The target was a DUF3768 domain-containing protein from Hyphomicrobiales.

Target sequence: MVEYPNKTAQARRRDLTPTERIKLLNDWLRMHGGGGRIAMTAGIAALEDELRNKVIAAVRGFDAFDDDNDPHGEHDCATIEVEDVSILFKIDYYDLTLSHHSPDHSDPDVTCRVLTLMLAEEY

Starting binder sequence: LLSSRWRYWFEVENEDPDDGDGAWLQPGHLREAEILSVERLSEDTYRLRVRFEGRNFIVILRREPHQ

In silico complex, binder last:
């Protein structure tokens, strides 16, 4: 088995809590598109390219997590306003067969991490 | 296959498990990507292998009815 380079090794450090590991993995997926899957609803896919590019840039650059909107510190979900469009991203954790939720959200070897980007009205 | 007349759920994953950077492939990139294979999974769902900017991706497209 081949592990992800630096990011996976970093997430497995013994001195990180499970929540800190989840946050790092979620941030990597959101910011870089790696370590998981990106899904876009039909509403997002149908946006004109220029607007969709701005939506994606806003998701990748989002840093306004706080105790109110992210009380568990996982960085797994947020609503973002881009021009006149309200969008939401949400990260879900499945087992590797996509049949059940993941048995350990902090372990990329047993988790299929999926970020879904959608219009807020589609939620 | 990728007609502008279809509405699509679009899902993508980097095919290389050792590459931790997915580069945020999106629907617009398919116009420039090399389509390596297309497999129909069901009446409305397709799996594509594509190559874009030196990376291979697995793309799932699921056609949805217009609203």
């Amino acid at each position: 088995m081949v592990e992800y380079p630096n990011k996976t090794a970093q997430a497995r450090r013994r001195d990180l809590t499970p929540t800190e590991r989840i946050k790092l993995l979620n941030d990597w997926l959101r910011m870089h598109g790696g370590g998981g899957r990106i899904a876009m609803t039909a509403g997002i896919a149908a946006l004109e390219d220029e607007l969709r590019n701005k939506v994606i840039a806003a998701v990748r650059g989002f840093d306004a997590f706080d105790d109110d909107n992210d009380p568990h510190g996982e960085h797994d979900c947020a609503t973002i306003e881009v021009e006149d469009v309200s969008i939401l991203f949400k990260i879900d954790y499945y087992d590797l067969t996509l049949s059940h939720h993941s048995p350990d959200h902090s372990d990329p070897d047993v988790t299929c991490r999926v970020l879904t980007l959608m219009l807020a009205e589609e939620y | 296959l990728l007609s502008s007349r279809w509405r699509y759920w679009f899902e993508v994953e980097n095919e290389d498990p050792d590459d931790g950077d997915g580069a945020w492939l999106q629907p617009g990139h398919l116009r420039e990507a090399e389509i390596l294979s297309v497999e129909r999974l069901s009446e409305d769902t397709y799996r594509l292998r594509v190559r874009f900017e030196g990376r291979n991706f697995i793309v799932i497209l699921r056609r949805e009815p217009h609203q």

All structures and binding outcomes described here were computed rather than measured.

Round 1 made the binder mutations E11→L/R31→Q. E11, on the first strand, had formed a salt bridge with target R37 and packed against target A39. R31, in the first helix, had paired with target D49 while lying near the like-charged target R52. The combination was predicted to be very harmful, and no reliable binding pose emerged. Both new side chains were neutral, so the lost charge pairing was a likely cause.

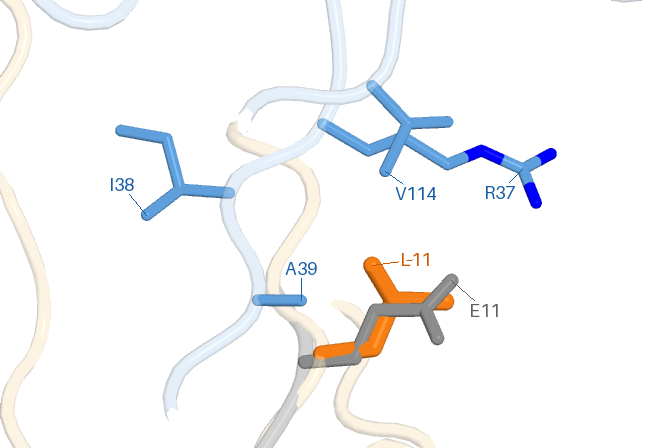
E11→L near target R37, I38 and A39, with the old side chain in gray, the new one in orange and target residues in blue. The close-ups each come from a single predicted structure, whose polar contacts are dashed; some don't hold up in repeat predictions, and the text doesn't count them.

Round 2 tried V12→D/P17→D on the unchanged parent sequence. V12 had packed against target I38 and shared a backbone hydrogen bond with it, while P17 sat in a loop without steady target contact. The prediction was strongly harmful, with no dependable pose. A carboxylate beside the hydrophobic target I38 would be costly to desolvate, though losing the proline may also have mattered.

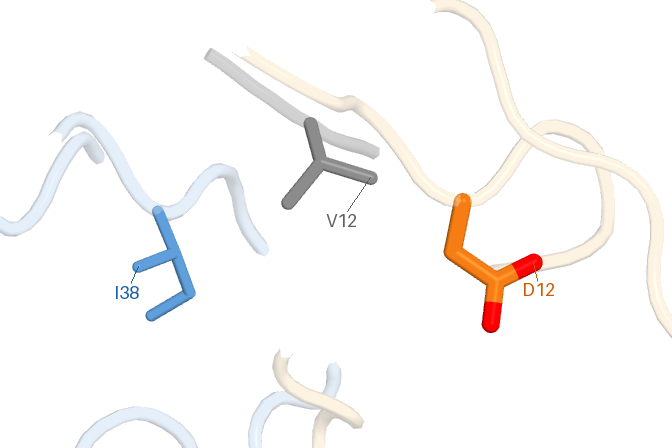
V12→D beside target I38, with the variant laid onto the earlier design's pose.

In round 3, R7→S/P17→A replaced the same proline along with a first-strand arginine that had rested on target A42. This was predicted to do substantial harm. The pose shifted, and S7 lay against target T41. Binder Y8 took over from F10 as the backbone partner of target M40, while binder W9 left target T41 and T116 for R37. The strand appeared to have slipped out of register.

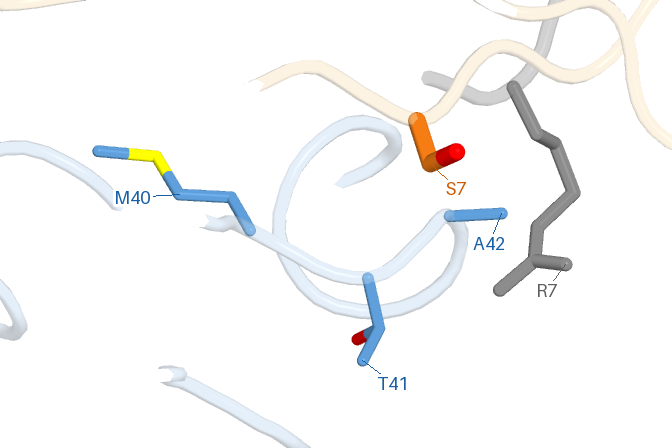
R7→S near target M40, T41 and A42, with the old binder laid onto the new pose.

Round 4 tested W9→I/V12→A. W9 had covered target A39, T41 and T116, and V12 had lain against target I38. The pair was predicted to be harmless but no improvement, so the parent sequence stayed. I9 only grazed target M40, and A12 kept the backbone bond to target I38. Binder W6 gained packing on target T41 and M118, perhaps making up for the smaller side chains.

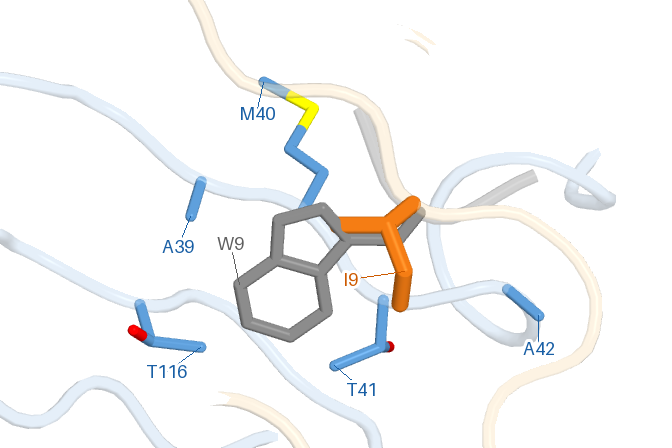
W9→I among target A39, M40, T41 and T116.

G20→V/E64→T followed in round 5. The backbone of G20, in a loop, had hydrogen-bonded to target W28, and E64, on the fourth strand, had brushed target A42. A large harmful effect was predicted. V20 packed on target W28 in place of the hydrogen bond, T64 made no steady contact, and binder W24 gained target L117. These modest changes did not explain so large a drop.

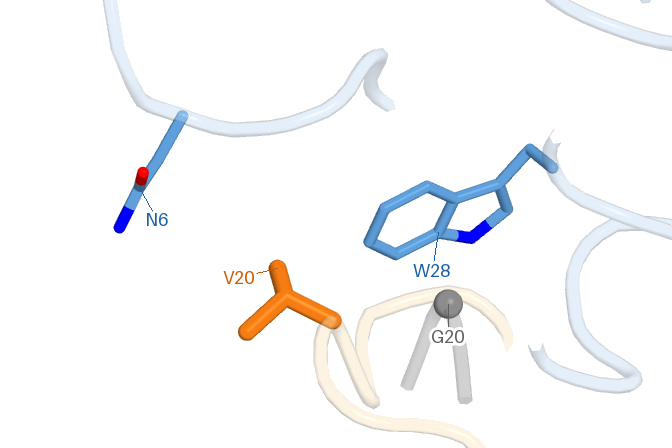
G20→V near target N6 and W28, with the old binder laid onto the new pose.

Round 6 combined R7→K/E64→L at positions that both faced target A42, R7 closely and E64 only lightly. The mutations were predicted to be highly harmful, leaving no trustworthy pose. Lysine kept the positive charge, so arginine's shape or the acid at position 64 may have mattered.

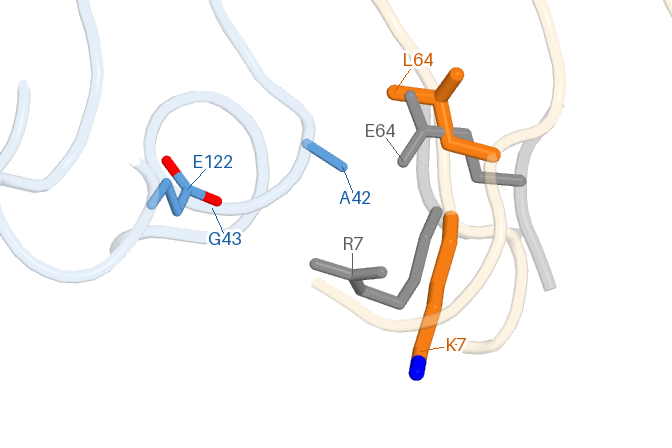
R7→K/E64→L near target A42, G43 and E122, with the variant laid onto the earlier design's pose.

Round 7 introduced G22→Y/R31→Y. G22 had skimmed target H32, G33 and G34, and R31 had bridged to target D49. In the prediction these were very harmful, and the binder found no clear placement. Y31 could not supply the salt bridge, and Y22 may have crowded the target's glycine-rich loop.

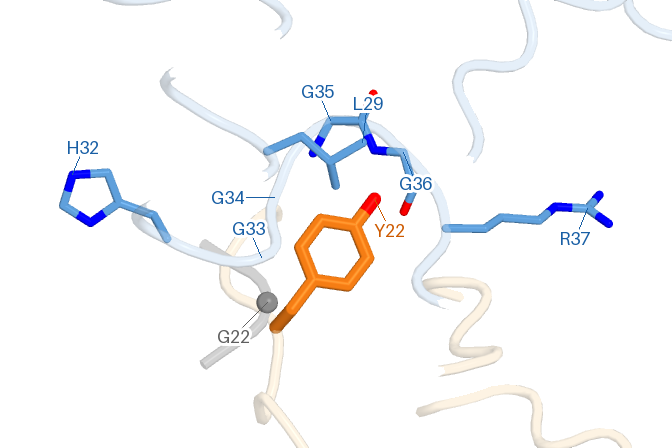
G22→Y near target H32, G33 and G34, with the variant laid onto the earlier design's pose.

The mutations in round 8 were E13→L/E64→Q. E13 had both packed against target R37 and formed a salt bridge with it, whereas E64 had lightly touched target A42. Together they were predicted to be severely harmful, and the pose became uncertain. Leucine could accept no side-chain hydrogen bond from the arginine, a plausible cost, although position 64 had also changed.

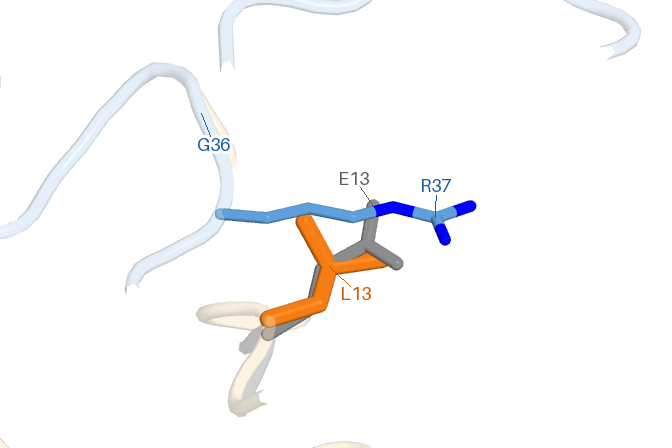
E13→L beside target G36 and R37.

Round 9 made P17→D/Q26→N. P17 had no lasting target contact, but Q26, also in a loop, had packed on target M40 and I56 and hydrogen-bonded to target R52 and N53. The predicted result was very harmful, with no reliable pose. Asparagine kept the amide but was one carbon shorter and may have failed to reach those partners. P17→D could have contributed too.

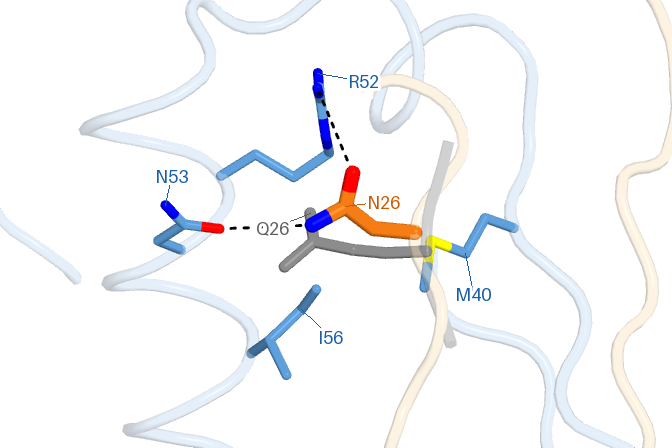
Q26→N among target M40, R52, N53 and I56.

Round 10 paired Y8→R/Q26→M, changing the same glutamine and a tyrosine that had loosely touched target M40, T41, A42 and A45. This was predicted to be strongly harmful, and no convincing complex formed. Methionine had the length but lacked the amide for target R52 and N53. Read with round 9, this suggested that the site favored both reach and polarity.

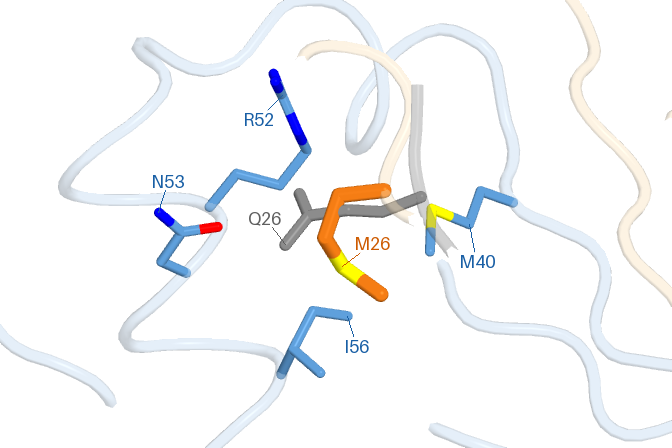
Q26→M among target M40, R52, N53 and I56.

In round 11, E13→R/E64→P altered a salt-bridge partner of target R37 and a slight contact with target A42. The prediction was of great harm, without a dependable pose. R13 would have set a positive charge against target R37, and proline, lacking a backbone NH, may have disrupted the binder's fourth strand.

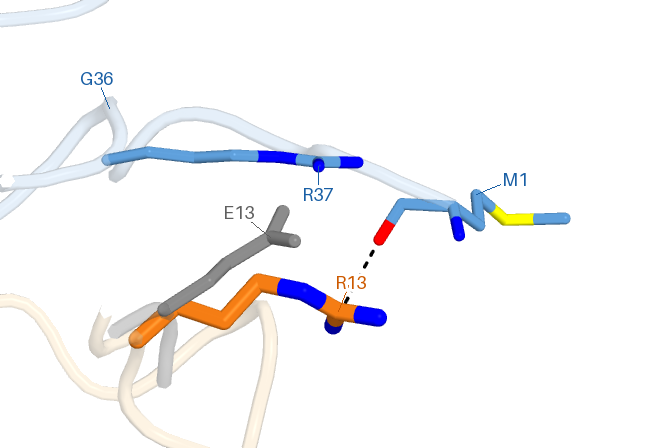
E13→R near target M1, G36 and R37.

Round 12 tried V12→A/N14→L. V12 had met target I38 through both backbone and side chain, while N14, further along the strand, had no steady target contact. The pair was predicted to be helpful and became the parent sequence. A12 kept the backbone bond, L14 grazed target G33, and binder G20 lost its hydrogen bond to target W28. The contacts offered little explanation. V12→A had brought no net gain alongside W9→I, which hinted at a role for L14 without isolating it.

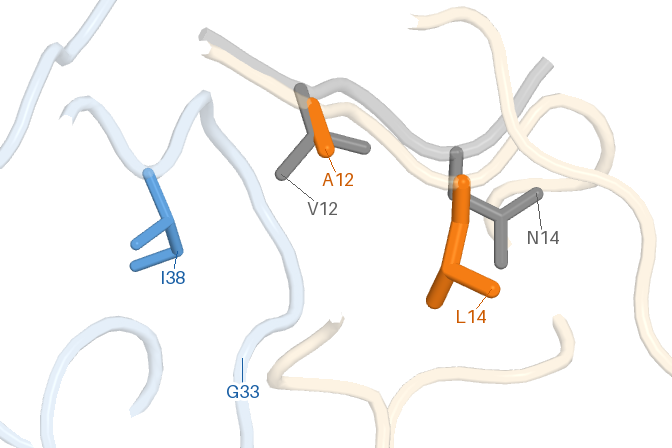
V12→A/N14→L near target G33 and I38.

Round 13 added E13→Q/G20→P to that new parent sequence. E13 had still been paired with target R37, and G20 by then only brushed target H32 and G34. These mutations were predicted to be helpful and were carried forward. Q13 packed on target R37 and hydrogen-bonded to it, and P20 lightly touched target W28. Binder E11 gained packing on target R37, while binder W24 settled against target H32 and G33 and left L115. A neutral hydrogen-bond acceptor seemed sufficient at position 13, and proline may have stiffened the loop, but neither was tested alone.

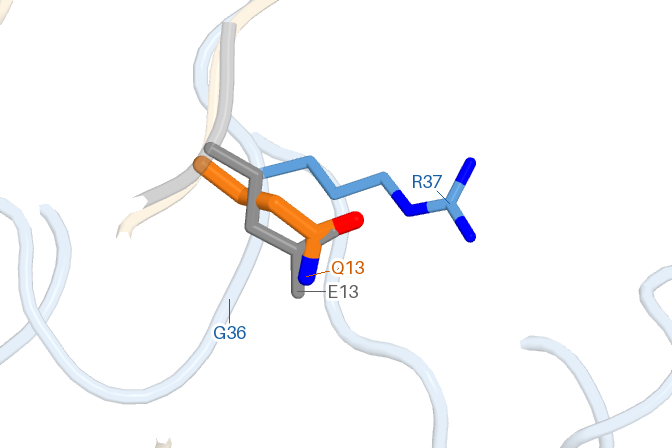
E13→Q beside target G36 and R37.

Round 14 applied Q26→L/R31→W to the updated parent sequence. Q26 had lain on target M40 and I56 and bonded to target R52 and N53, and R31 had paired with target D49. The change was predicted to be very harmful, and no reliable pose remained. Hydrophobic replacements probably left this polar patch of the target without partners.

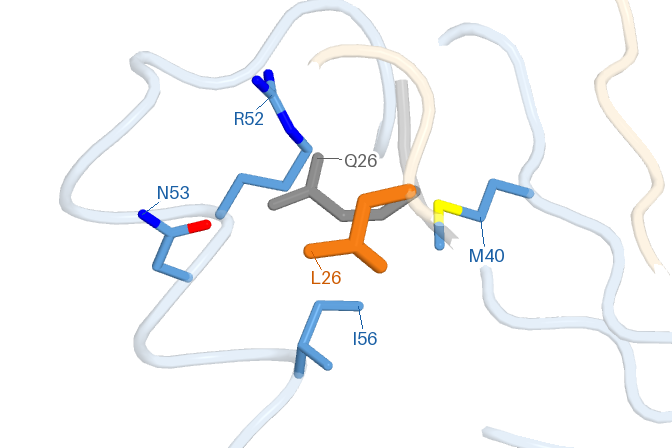
Q26→L among target M40, R52, N53 and I56.

A23→E/E64→M came in round 15. A23, in a loop, had shared a backbone hydrogen bond with target H32, and E64 had grazed target A42. The predicted effect was markedly harmful. E23 kept the backbone bond and gained a salt bridge with target R60, and M64 still brushed target A42. However, binder W24 moved from target H32 and G33 back to L115. The new bridge may not have offset that shift or the loss of E64.

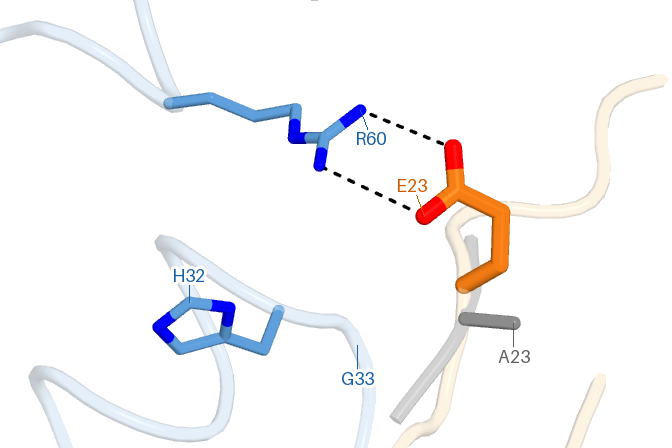
A23→E near target H32, G33 and R60.

Round 16 tested E11→F/R31→I. E11 had packed on target R37 and A39 and formed a salt bridge with that arginine, while R31 had bridged to target D49. Severe harm was predicted, with no clear pose. As in round 1, removing these charges together was the likely reason, and their separate shares remained unknown.

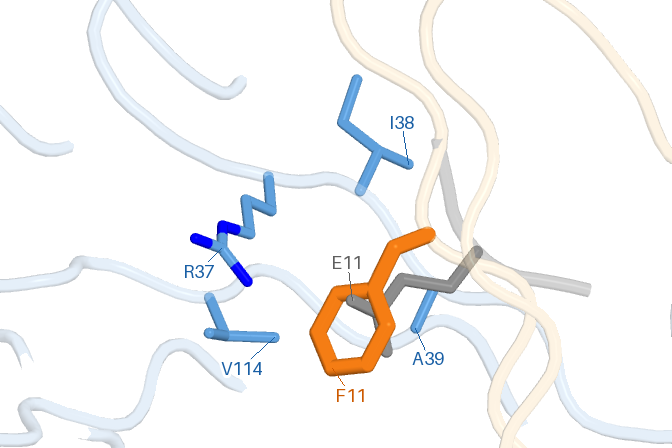
E11→F near target R37, I38 and A39.

Round 17 made F10→I/L25→M. F10 had packed on target M40 and bonded to its backbone, and L25 had just reached the same residue. The pair was predicted to be highly harmful. I10 lost the backbone bond and only skimmed target I38, A39 and M40, while M25 remained a light contact. Binder R7 left target A42, and binder W9 traded target A39 and T116 for M40. The aromatic ring had probably helped seat the strand.

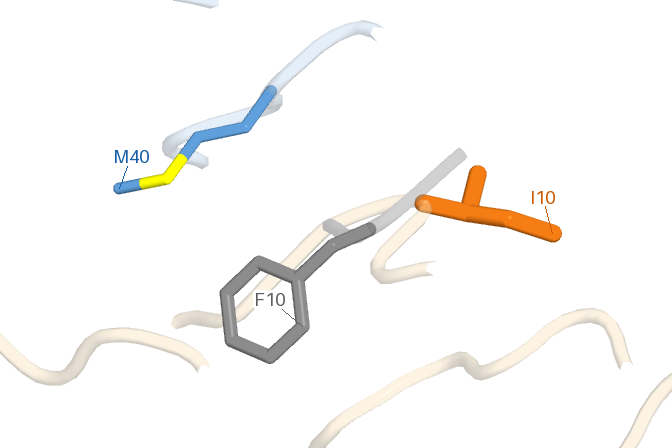
F10→I beside target M40.

In round 18, R7→K/L25→A changed the residue resting on target A42 and the one brushing target M40. This was predicted to be very harmful. Neither K7 nor A25 held a steady target contact. Small peripheral contacts may have added up, though they hardly accounted for the size of the loss.

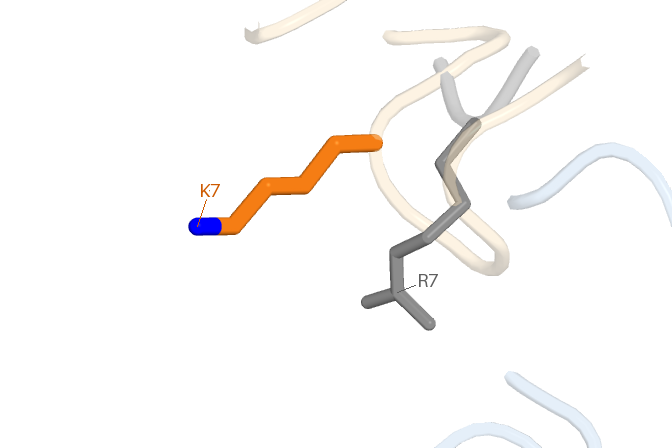
R7→K, with the old binder laid onto the new pose and no target residue close enough to be drawn.

Round 19 tried R7→Q/A23→L. R7 had packed on target A42, and A23 had bonded to the backbone of target H32. The prediction was strongly harmful. Q7 only grazed target A42, and L23 lost the backbone bond, lying loosely by target H32, G33 and R60. Binder G22 gained a hydrogen bond to target R60, but binder W24 again left target H32 and G33 for L115. As in round 15, a larger residue at position 23 may have unsettled the loop.

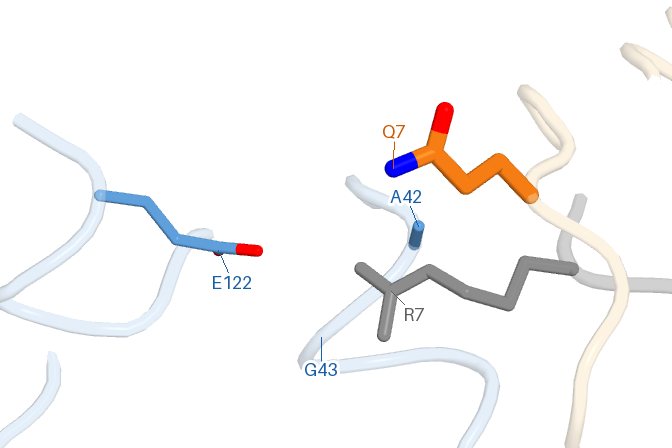
R7→Q near target A42, G43 and E122.

The best design overall came from round 13 and carried V12→A/E13→Q/N14→L/G20→P. It was predicted to bind far better than the starting binder, with a confidently modelled interface.

Final binder sequence: LLSSRWRYWFEAQLEDPDDPDGAWLQPGHLREAEILSVERLSEDTYRLRVRFEGRNFIVILRREPHQ

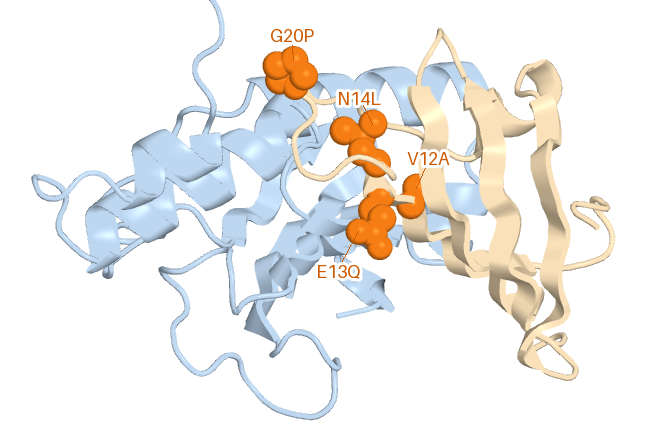
The final complex, with the target in pale blue, the binder in pale orange and the side chains that differ from the start as orange spheres.

The predictions favored a binder strand paired with target residues 37 to 40, held by backbone bonds from binder positions 10 and 12. They favored phenylalanine at 10 against target M40 and a small nonpolar residue at 12 beside target I38. Target R37 was best met by glutamate at 11 and a hydrogen-bond acceptor such as glutamine at 13. Binder W9 covered target A39, T41 and T116 but appeared replaceable.

The other anchor was the binder's loop and first helix. W24, never mutated, bonded to the backbone of target R30 and packed among target R30, H32, G33, I38, M40, I56, V59 and R60. P27, also untested, lay on target M40, A45 and R52. Here the predictions favored alanine at 23, glutamine at 26 for target R52 and N53, and arginine at 31 for target D49.

Because mutations always came in pairs, each preference was an inference. The predictions argued against an acid at binder position 12, a positive charge at 13, larger residues at 22 or 23, and hydrophobic replacements at 11, 13, 26 or 31. They also favored keeping binder R7, P17, L25 and E64, since every variant that changed one fared far worse despite their slight or absent target contacts.